Nanobody variants against a bacterial HepT-like protein

The surface this nanobody covers on its target, a bacterial HepT-like domain-containing protein, has two parts: helices that mix hydrophobic side chains with lysines and glutamates, and a proline-rich loop. The binder's CDR2 lies against the loop, while CDR3 and several framework residues span the loop and helices.

Target sequence: MSKDELIEDIKIEIENLERLKEEMKVLLEKIGVQPGFVEIRAAASILHDFYSGVEKIFERIAINIDKNLPKGENCHIELLSQMAKPFPKIREPVISENLFQNLKEYLKFRHLFRHLYGFELKWDRFKELCIKLEDIFISLKSEIERFLKEKNCL

Starting nanobody: EVQLLESGGGEVQPGGSLRLSCAASGFTFSNHQMSWYRQAPGKQREWVSVITEEGDIGYAESVKGRFTISRDNAKNTLYLQMSSLRAEDTAVYYCARYPYKQKFDNIYSWGQGTLVTVKP

Structure prediction before any mutation:
């Protein structure tokens, strides 16, 4: 994949994440104090899709820059951890330690979401992830754009 | 218990030099990739430099040519030699040990930090 193709793929995915963030914002305004069953499932689905889109960005970097995509049982946490690490002679960290710790909570939720019936979802357990999503997106976009600029990929 | 203790911080004038040290204990130091990070007031912690167990070295663009990372495995100590210091280098500097193997519960180990202040 060329540098221009990599940058464009990442920009498209950032736009998809922005759409998900906007959908969550609208949903939160609609909920008010307490969500119903339908709003809870919608919020959980948005969080699931958000982390999946984040992973698509990280996979592109791992494949095309690092030349190493984690595989096996722990691949998701390994990929996230890889993005927070510098690789001497290859690249600086893609994300900050603070963003790594925040995204880890979204990864934990996606693991949980994939193993539960929708009626088992408890709003109090994941509402903070929903509320913080906009700030997380802003941080992610800023840090990804900084990374791409420093690698002269922009 | 993993322990990382930074020292060597202080006040310097622009253009000055400092050498930071990080004393490590509670793990096999020679088996770990080690880094320096820094956090300026009101900013997020940012990566500065890395040295691998094999001795491969990387630097953030903002410090290349001015900072030198090194390690002494016999003394379990990580160093950062800082030269040509600038006001924007003012920060608390942290020694960091990376996760050895990635499991969901693996956590980076950090020192307490040492303050470097470059007077304008």

All structures and binding effects here are predicted by computer, not measured at the bench. Residues are numbered sequentially along each chain, without an antibody numbering scheme. Every mutation is in the binder, and each mutant is built on and compared with the current lead, the best design so far.

1. Q: Binder Gln102 only grazes target Asn74, Glu78 and Ser81, while binder Tyr108 rests on target Glu97. What does changing Gln102 to Pro and Tyr108 to Ile do to the strength of the complex? A: It greatly strengthens it in the prediction, and this mutant becomes the current lead. Pro102 settles against target Glu78 and Ser81, while Ile108 hardly reaches Glu97. Binder Gln33 gains a hydrogen bond to target Lys85 and binder Phe104 meets target Lys104, though binder Asp56 loses its salt bridge to target Lys89. Proline may stiffen CDR3 in a useful shape, but neither mutation can be credited alone.

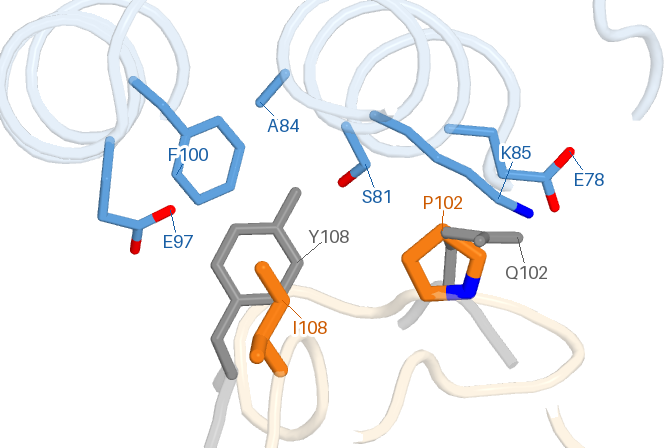
Gln102 to Pro and Tyr108 to Ile, with old side chains gray, new ones orange, and target residues including Glu78, Ser81 and Glu97 blue. Dashes in these pictures mark polar contacts in a single prediction; the description keeps to bonds found in a majority of the models.

2. Q: Binder Gly58 and Lys101 lightly brush target Pro88 and Glu78, respectively. Does the mutant with Gly58 to Leu and Lys101 to His gain or lose affinity? A: It loses a great deal of predicted affinity. No reliable binding pose emerges, so there are no new contacts to inspect. Leucine may crowd the target loop, or the lysine's charge may be missed.

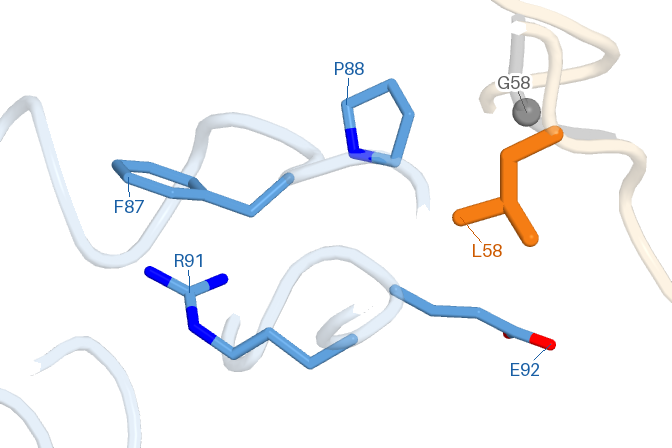
Gly58 to Leu, with target Phe87, Pro88, Arg91 and Glu92.

3. Q: Binder Gly58 sits at the edge of target Pro88, and binder Pro102 lies against target Glu78 and Ser81. Is Gly58 to Glu with Pro102 to Arg affinity-enhancing, affinity-reducing or affinity-neutral? A: Strongly affinity-reducing, as modelled. The binder cannot be placed with confidence. Glycine and proline both have unusual backbone preferences, so replacing either could distort a binding loop.

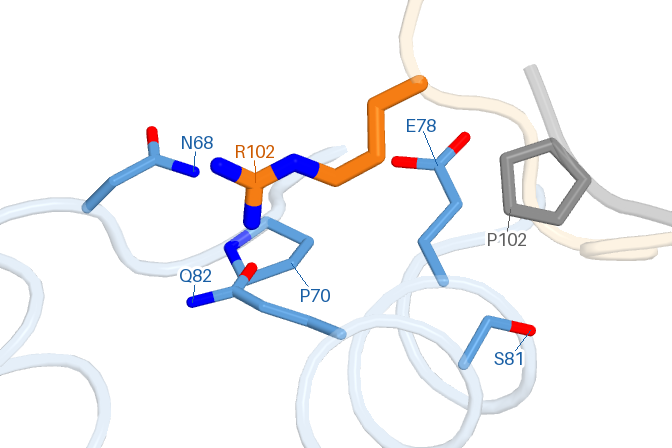
Pro102 to Arg, laid onto the earlier design's pose, with target Glu78, Ser81 and Gln82.

4. Q: Binder Tyr98 leans on target Lys85 and Pro86. Would Tyr98 to Phe leave the nanobody binding any differently from the current lead? A: Yes, it is predicted to bind more weakly. The ring keeps both contacts. Binder Gln33 loses its hydrogen bond to target Lys85, while binder Asp56 gains a salt bridge to target Lys89. The tyrosine hydroxyl may suit these polar surroundings, though the contacts give no clear explanation.

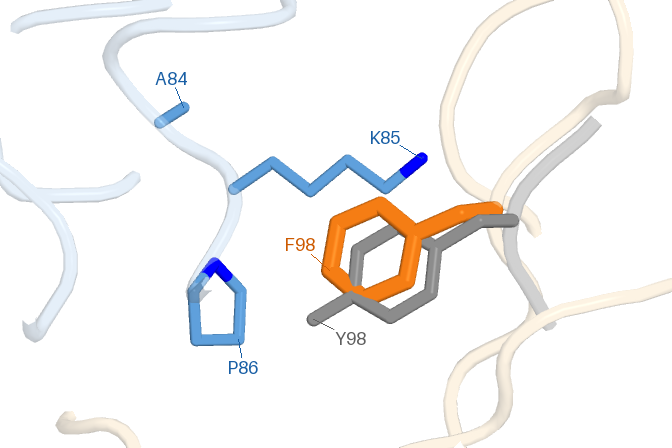
Tyr98 to Phe, with target Ala84, Lys85 and Pro86.

5. Q: Binder Lys101 makes only glancing contact with target Glu78. What does Lys101 to Asp do to the strength of the complex? A: It sharply weakens the modelled complex. No dependable pose is found. A plausible cause is that a negative charge near target Glu78 turns attraction into repulsion, since charges interact even without close contact.

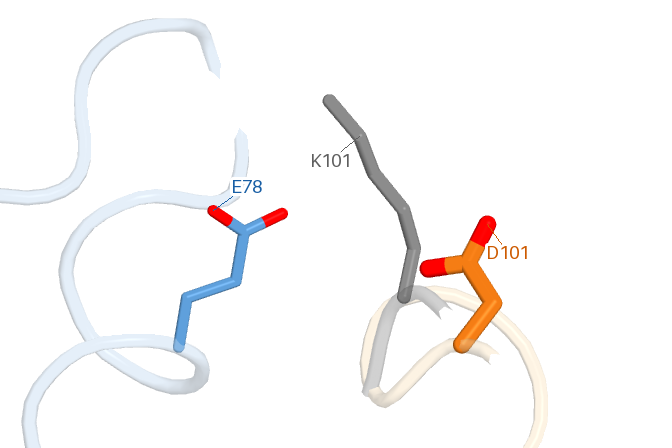
Lys101 to Asp, with target Glu78.

6. Q: Binder Pro102 sits against target Glu78 and Ser81, and binder Ile108 skims target Glu97. Does the mutant with Pro102 to Met and Ile108 to His gain or lose affinity? A: Its computed affinity falls steeply. Met102 contacts target Ile77, Ser81 and Phe100, and His108 hydrogen-bonds to target Glu97. However, binder Gln33, Phe104 and Ile107 lose contacts with target Lys85, Lys104 and Phe100, respectively. Methionine may displace its binder neighbor Ile107, although the histidine could also be responsible.

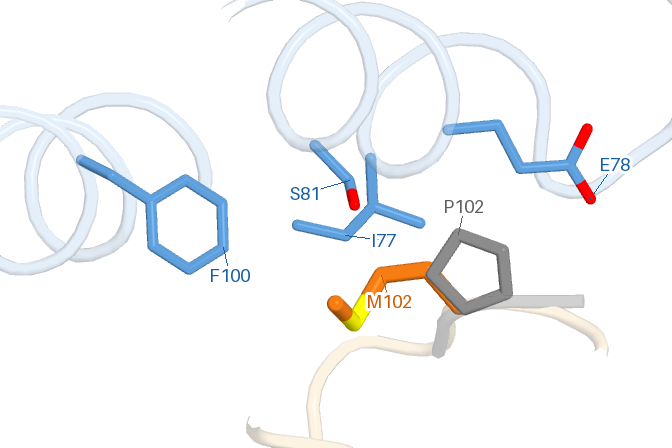
Pro102 to Met, with target Ile77, Glu78, Ser81 and Phe100.

7. Q: Binder Ile107 nestles against target Ile77 and Phe100. Is Ile107 to Arg affinity-enhancing, affinity-reducing or affinity-neutral? A: Affinity-reducing, by a wide predicted margin. Arg107 merely brushes target Gln101. Hydrogen bonds to target Lys85 and Ser96 disappear, as does binder Phe104's packing against target Lys104. Arginine probably gives up hydrophobic contact for little return, while bringing positive charge close to that lysine.

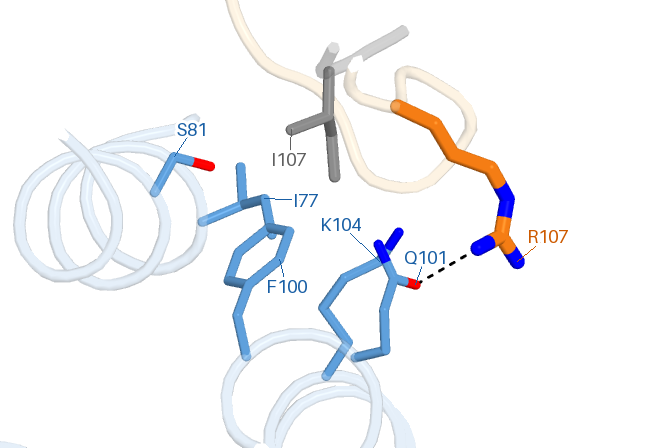
Ile107 to Arg, with target Ile77, Phe100, Gln101 and Lys104.

8. Q: Binder Ile107 still covers target Ile77 and Phe100 in the current lead. Would Ile107 to Glu make it bind any differently? A: No, predicted binding is essentially the same, and the current lead stays. Glu107 hydrogen-bonds to target Gln101 and forms a salt bridge with target Lys104. These seem to offset the lost hydrophobic packing and the lost hydrogen bond from binder Gln33 to target Lys85. The contrast with arginine suggests that the sign of the charge matters here.

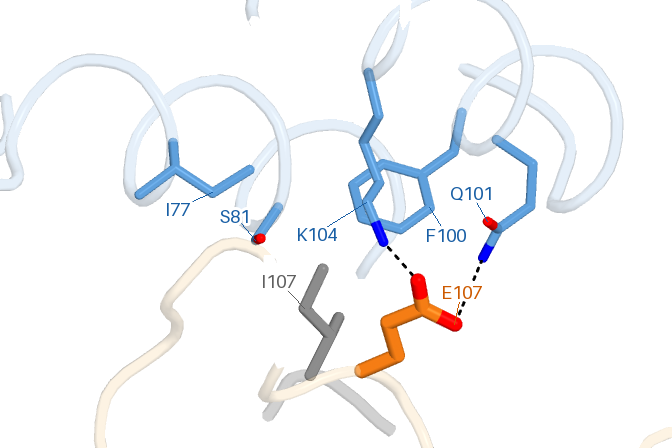
Ile107 to Glu, with target Ile77, Phe100, Gln101 and Lys104.

9. Q: Starting again from binder Ile107 on target Ile77 and Phe100, what does Ile107 to Phe do to the strength of the complex? A: It strengthens the computed complex, and the mutant becomes the current lead. Phe107 leaves target Ile77 but keeps Phe100 and adds Ser81, Ala84 and Lys85. The broad ring probably fills this patch more fully, outweighing the loss of binder Gln33's hydrogen bond to target Lys85.

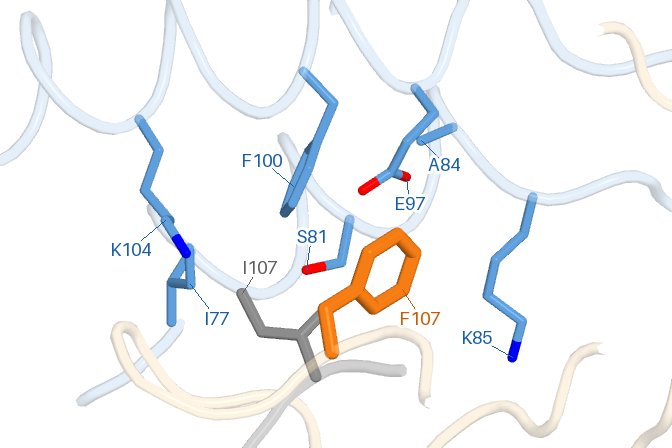
Ile107 to Phe, with target Ile77, Ser81, Ala84, Lys85 and Phe100.

10. Q: Binder Asp56 rests on target Pro88, and binder Phe104 contacts target Ile77, Lys104, Leu107, Lys108 and His111. Does the mutant with Asp56 to Gly and Phe104 to Thr gain or lose affinity? A: It is predicted to lose heavily. Thr104 retains only a backbone hydrogen bond to target Lys104, and Gly56 scarcely reaches target Pro88. Losing the ring's extensive packing is the likelier cause, but the two mutations are not tested separately.

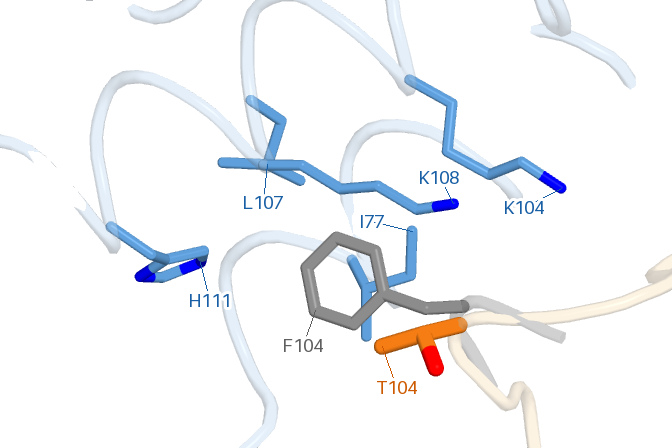
Phe104 to Thr, with target Ile77, Lys104, Leu107, Lys108 and His111.

11. Q: Binder Val50 fits against target Pro86 and Pro88. Is Val50 to Leu affinity-enhancing, affinity-reducing or affinity-neutral? A: Severely affinity-reducing in the prediction. Leu50 touches both prolines, but binder Thr52 comes away from target Pro88. A hydrogen bond to target Lys85 and a salt bridge to target Glu78 appear without making up the difference. The longer side chain may prop CDR2 away from a closely fitting loop.

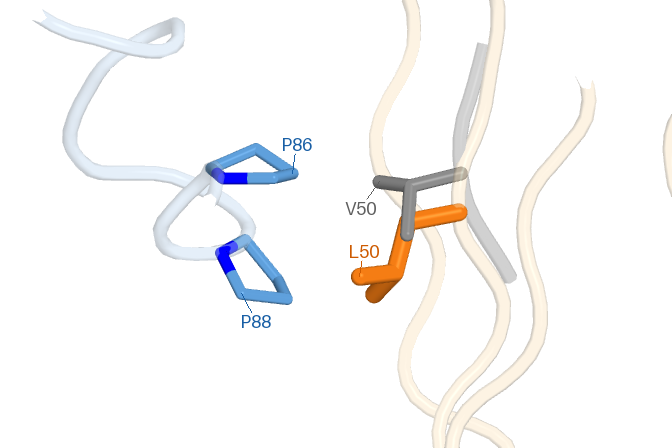
Val50 to Leu, with target Pro86 and Pro88.

12. Q: Binder Ile57 has only marginal contact with target Pro88. Would Ile57 to Thr leave the nanobody binding any differently? A: No, expected binding is about the same, and the mutation is not kept. Thr57 is equally peripheral, which probably explains the tolerance. Binder Gln33 gains a hydrogen bond to the backbone of target Pro86, and binder Asp56 trades contact with target Pro88 for a salt bridge to Lys89.

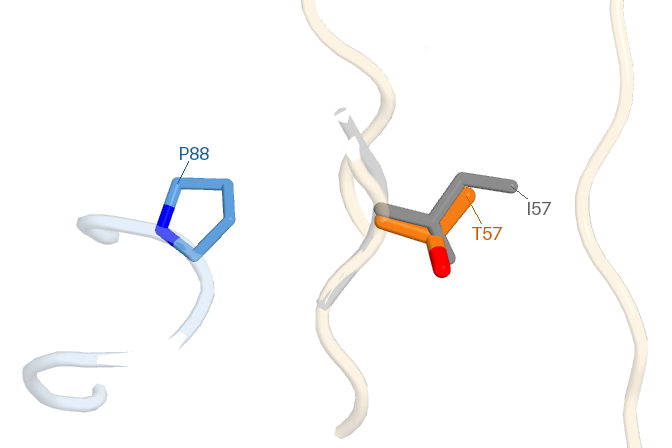
Ile57 to Thr, with target Pro88.

13. Q: The ring of binder Tyr98 lies across target Lys85 and Pro86. What does Tyr98 to Gln do to the strength of the complex? A: It greatly weakens it, as modelled. Gln98 hardly touches either residue. Binder Phe107 also loses target Ala84 and Lys85, and binder Phe104 loses its packing against target Lys104. The tyrosine ring appears to support the rest of CDR3 as well as making its own contacts.

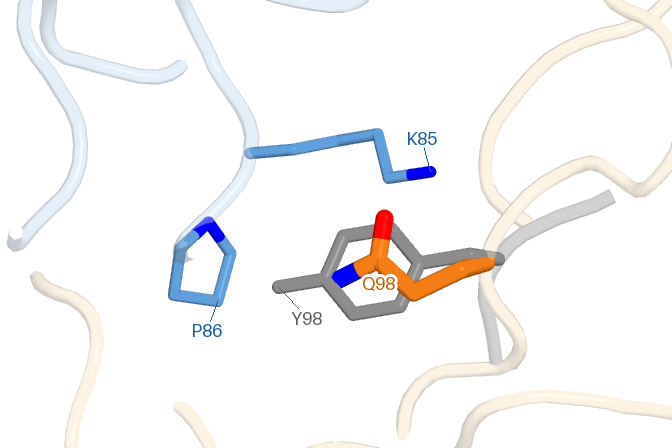
Tyr98 to Gln, with target Lys85 and Pro86.

14. Q: Binder Tyr59 just reaches target Glu92, while binder Tyr98 presses on target Lys85 and Pro86. Does the mutant with Tyr59 to Lys and Tyr98 to Arg gain or lose affinity? A: It loses much of its predicted affinity. No convincing pose remains. Replacing the ring with a positive charge beside target Lys85 is a reasonable suspect, given the other results at binder position 98, but Lys59 may contribute.

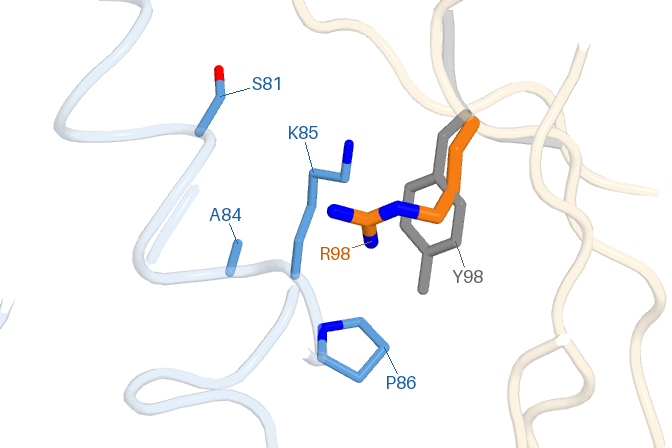
Tyr98 to Arg, laid onto the earlier design's pose, with target Ser81, Ala84, Lys85 and Pro86.

15. Q: Binder Lys103 only grazes target Ile77. Is Lys103 to Thr affinity-enhancing, affinity-reducing or affinity-neutral? A: Affinity-enhancing in the prediction, so this mutant becomes the current lead. Thr103 touches target Ile77 just as lightly, but binder Lys101 forms a salt bridge with target Glu78, and binder Glu61 no longer sits close to the like charge of target Glu92. The benefit looks indirect, perhaps through a small shift in how CDR3 sits.

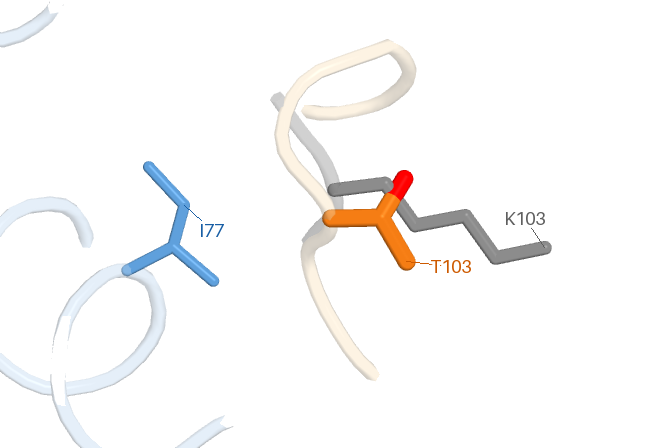
Lys103 to Thr, with target Ile77.

That last mutant is the best design overall, carrying Gln102 to Pro, Lys103 to Thr, Ile107 to Phe and Tyr108 to Ile. It ranks far above the start, and its interface is predicted with confidence.

Final nanobody: EVQLLESGGGEVQPGGSLRLSCAASGFTFSNHQMSWYRQAPGKQREWVSVITEEGDIGYAESVKGRFTISRDNAKNTLYLQMSSLRAEDTAVYYCARYPYKPTFDNFISWGQGTLVTVKP

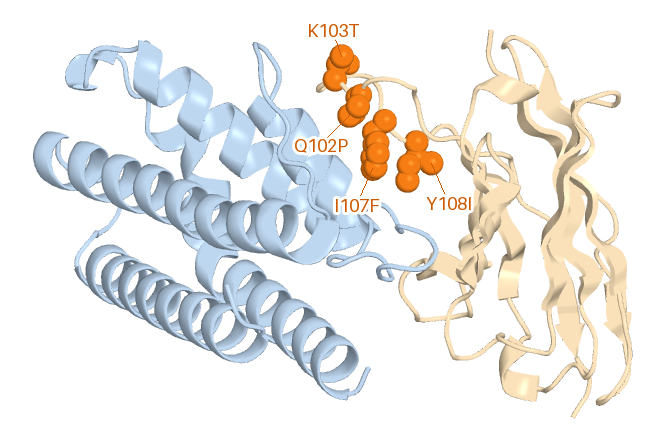
The whole final complex, with the target pale blue, the binder pale orange, and side chains that differ from the start as orange spheres.

On the target's helices, the predictions favor aromatic rings. Binder Phe104 covers target Ile77, Lys104, Leu107 and Lys108, while binder Phe107 covers target Ser81, Ala84, Lys85 and Phe100. Near target Glu78, they favor a positive charge at binder position 101, followed by proline and threonine, although Pro102 is only ever introduced together with Ile108.

At the target's proline-rich loop, they favor tyrosine, hydroxyl included, at binder position 98 and a compact valine at 50. Binder Trp47, Thr52 and Asp56 complete that surface, with Gln33, Gln44, Glu61 and Trp110 adding contacts whose importance is untested. Binder position 57 accepts either isoleucine or threonine.

In the binder, the predictions argue against extra bulk at 50, negative charge at 101, positive charge at 107 and removal of the ring at 98. Paired mutations also suggest caution in replacing Gly58, Pro102 or Phe104. Across the series, they generally favor preserving close packing over adding a hydrogen bond or salt bridge at its expense.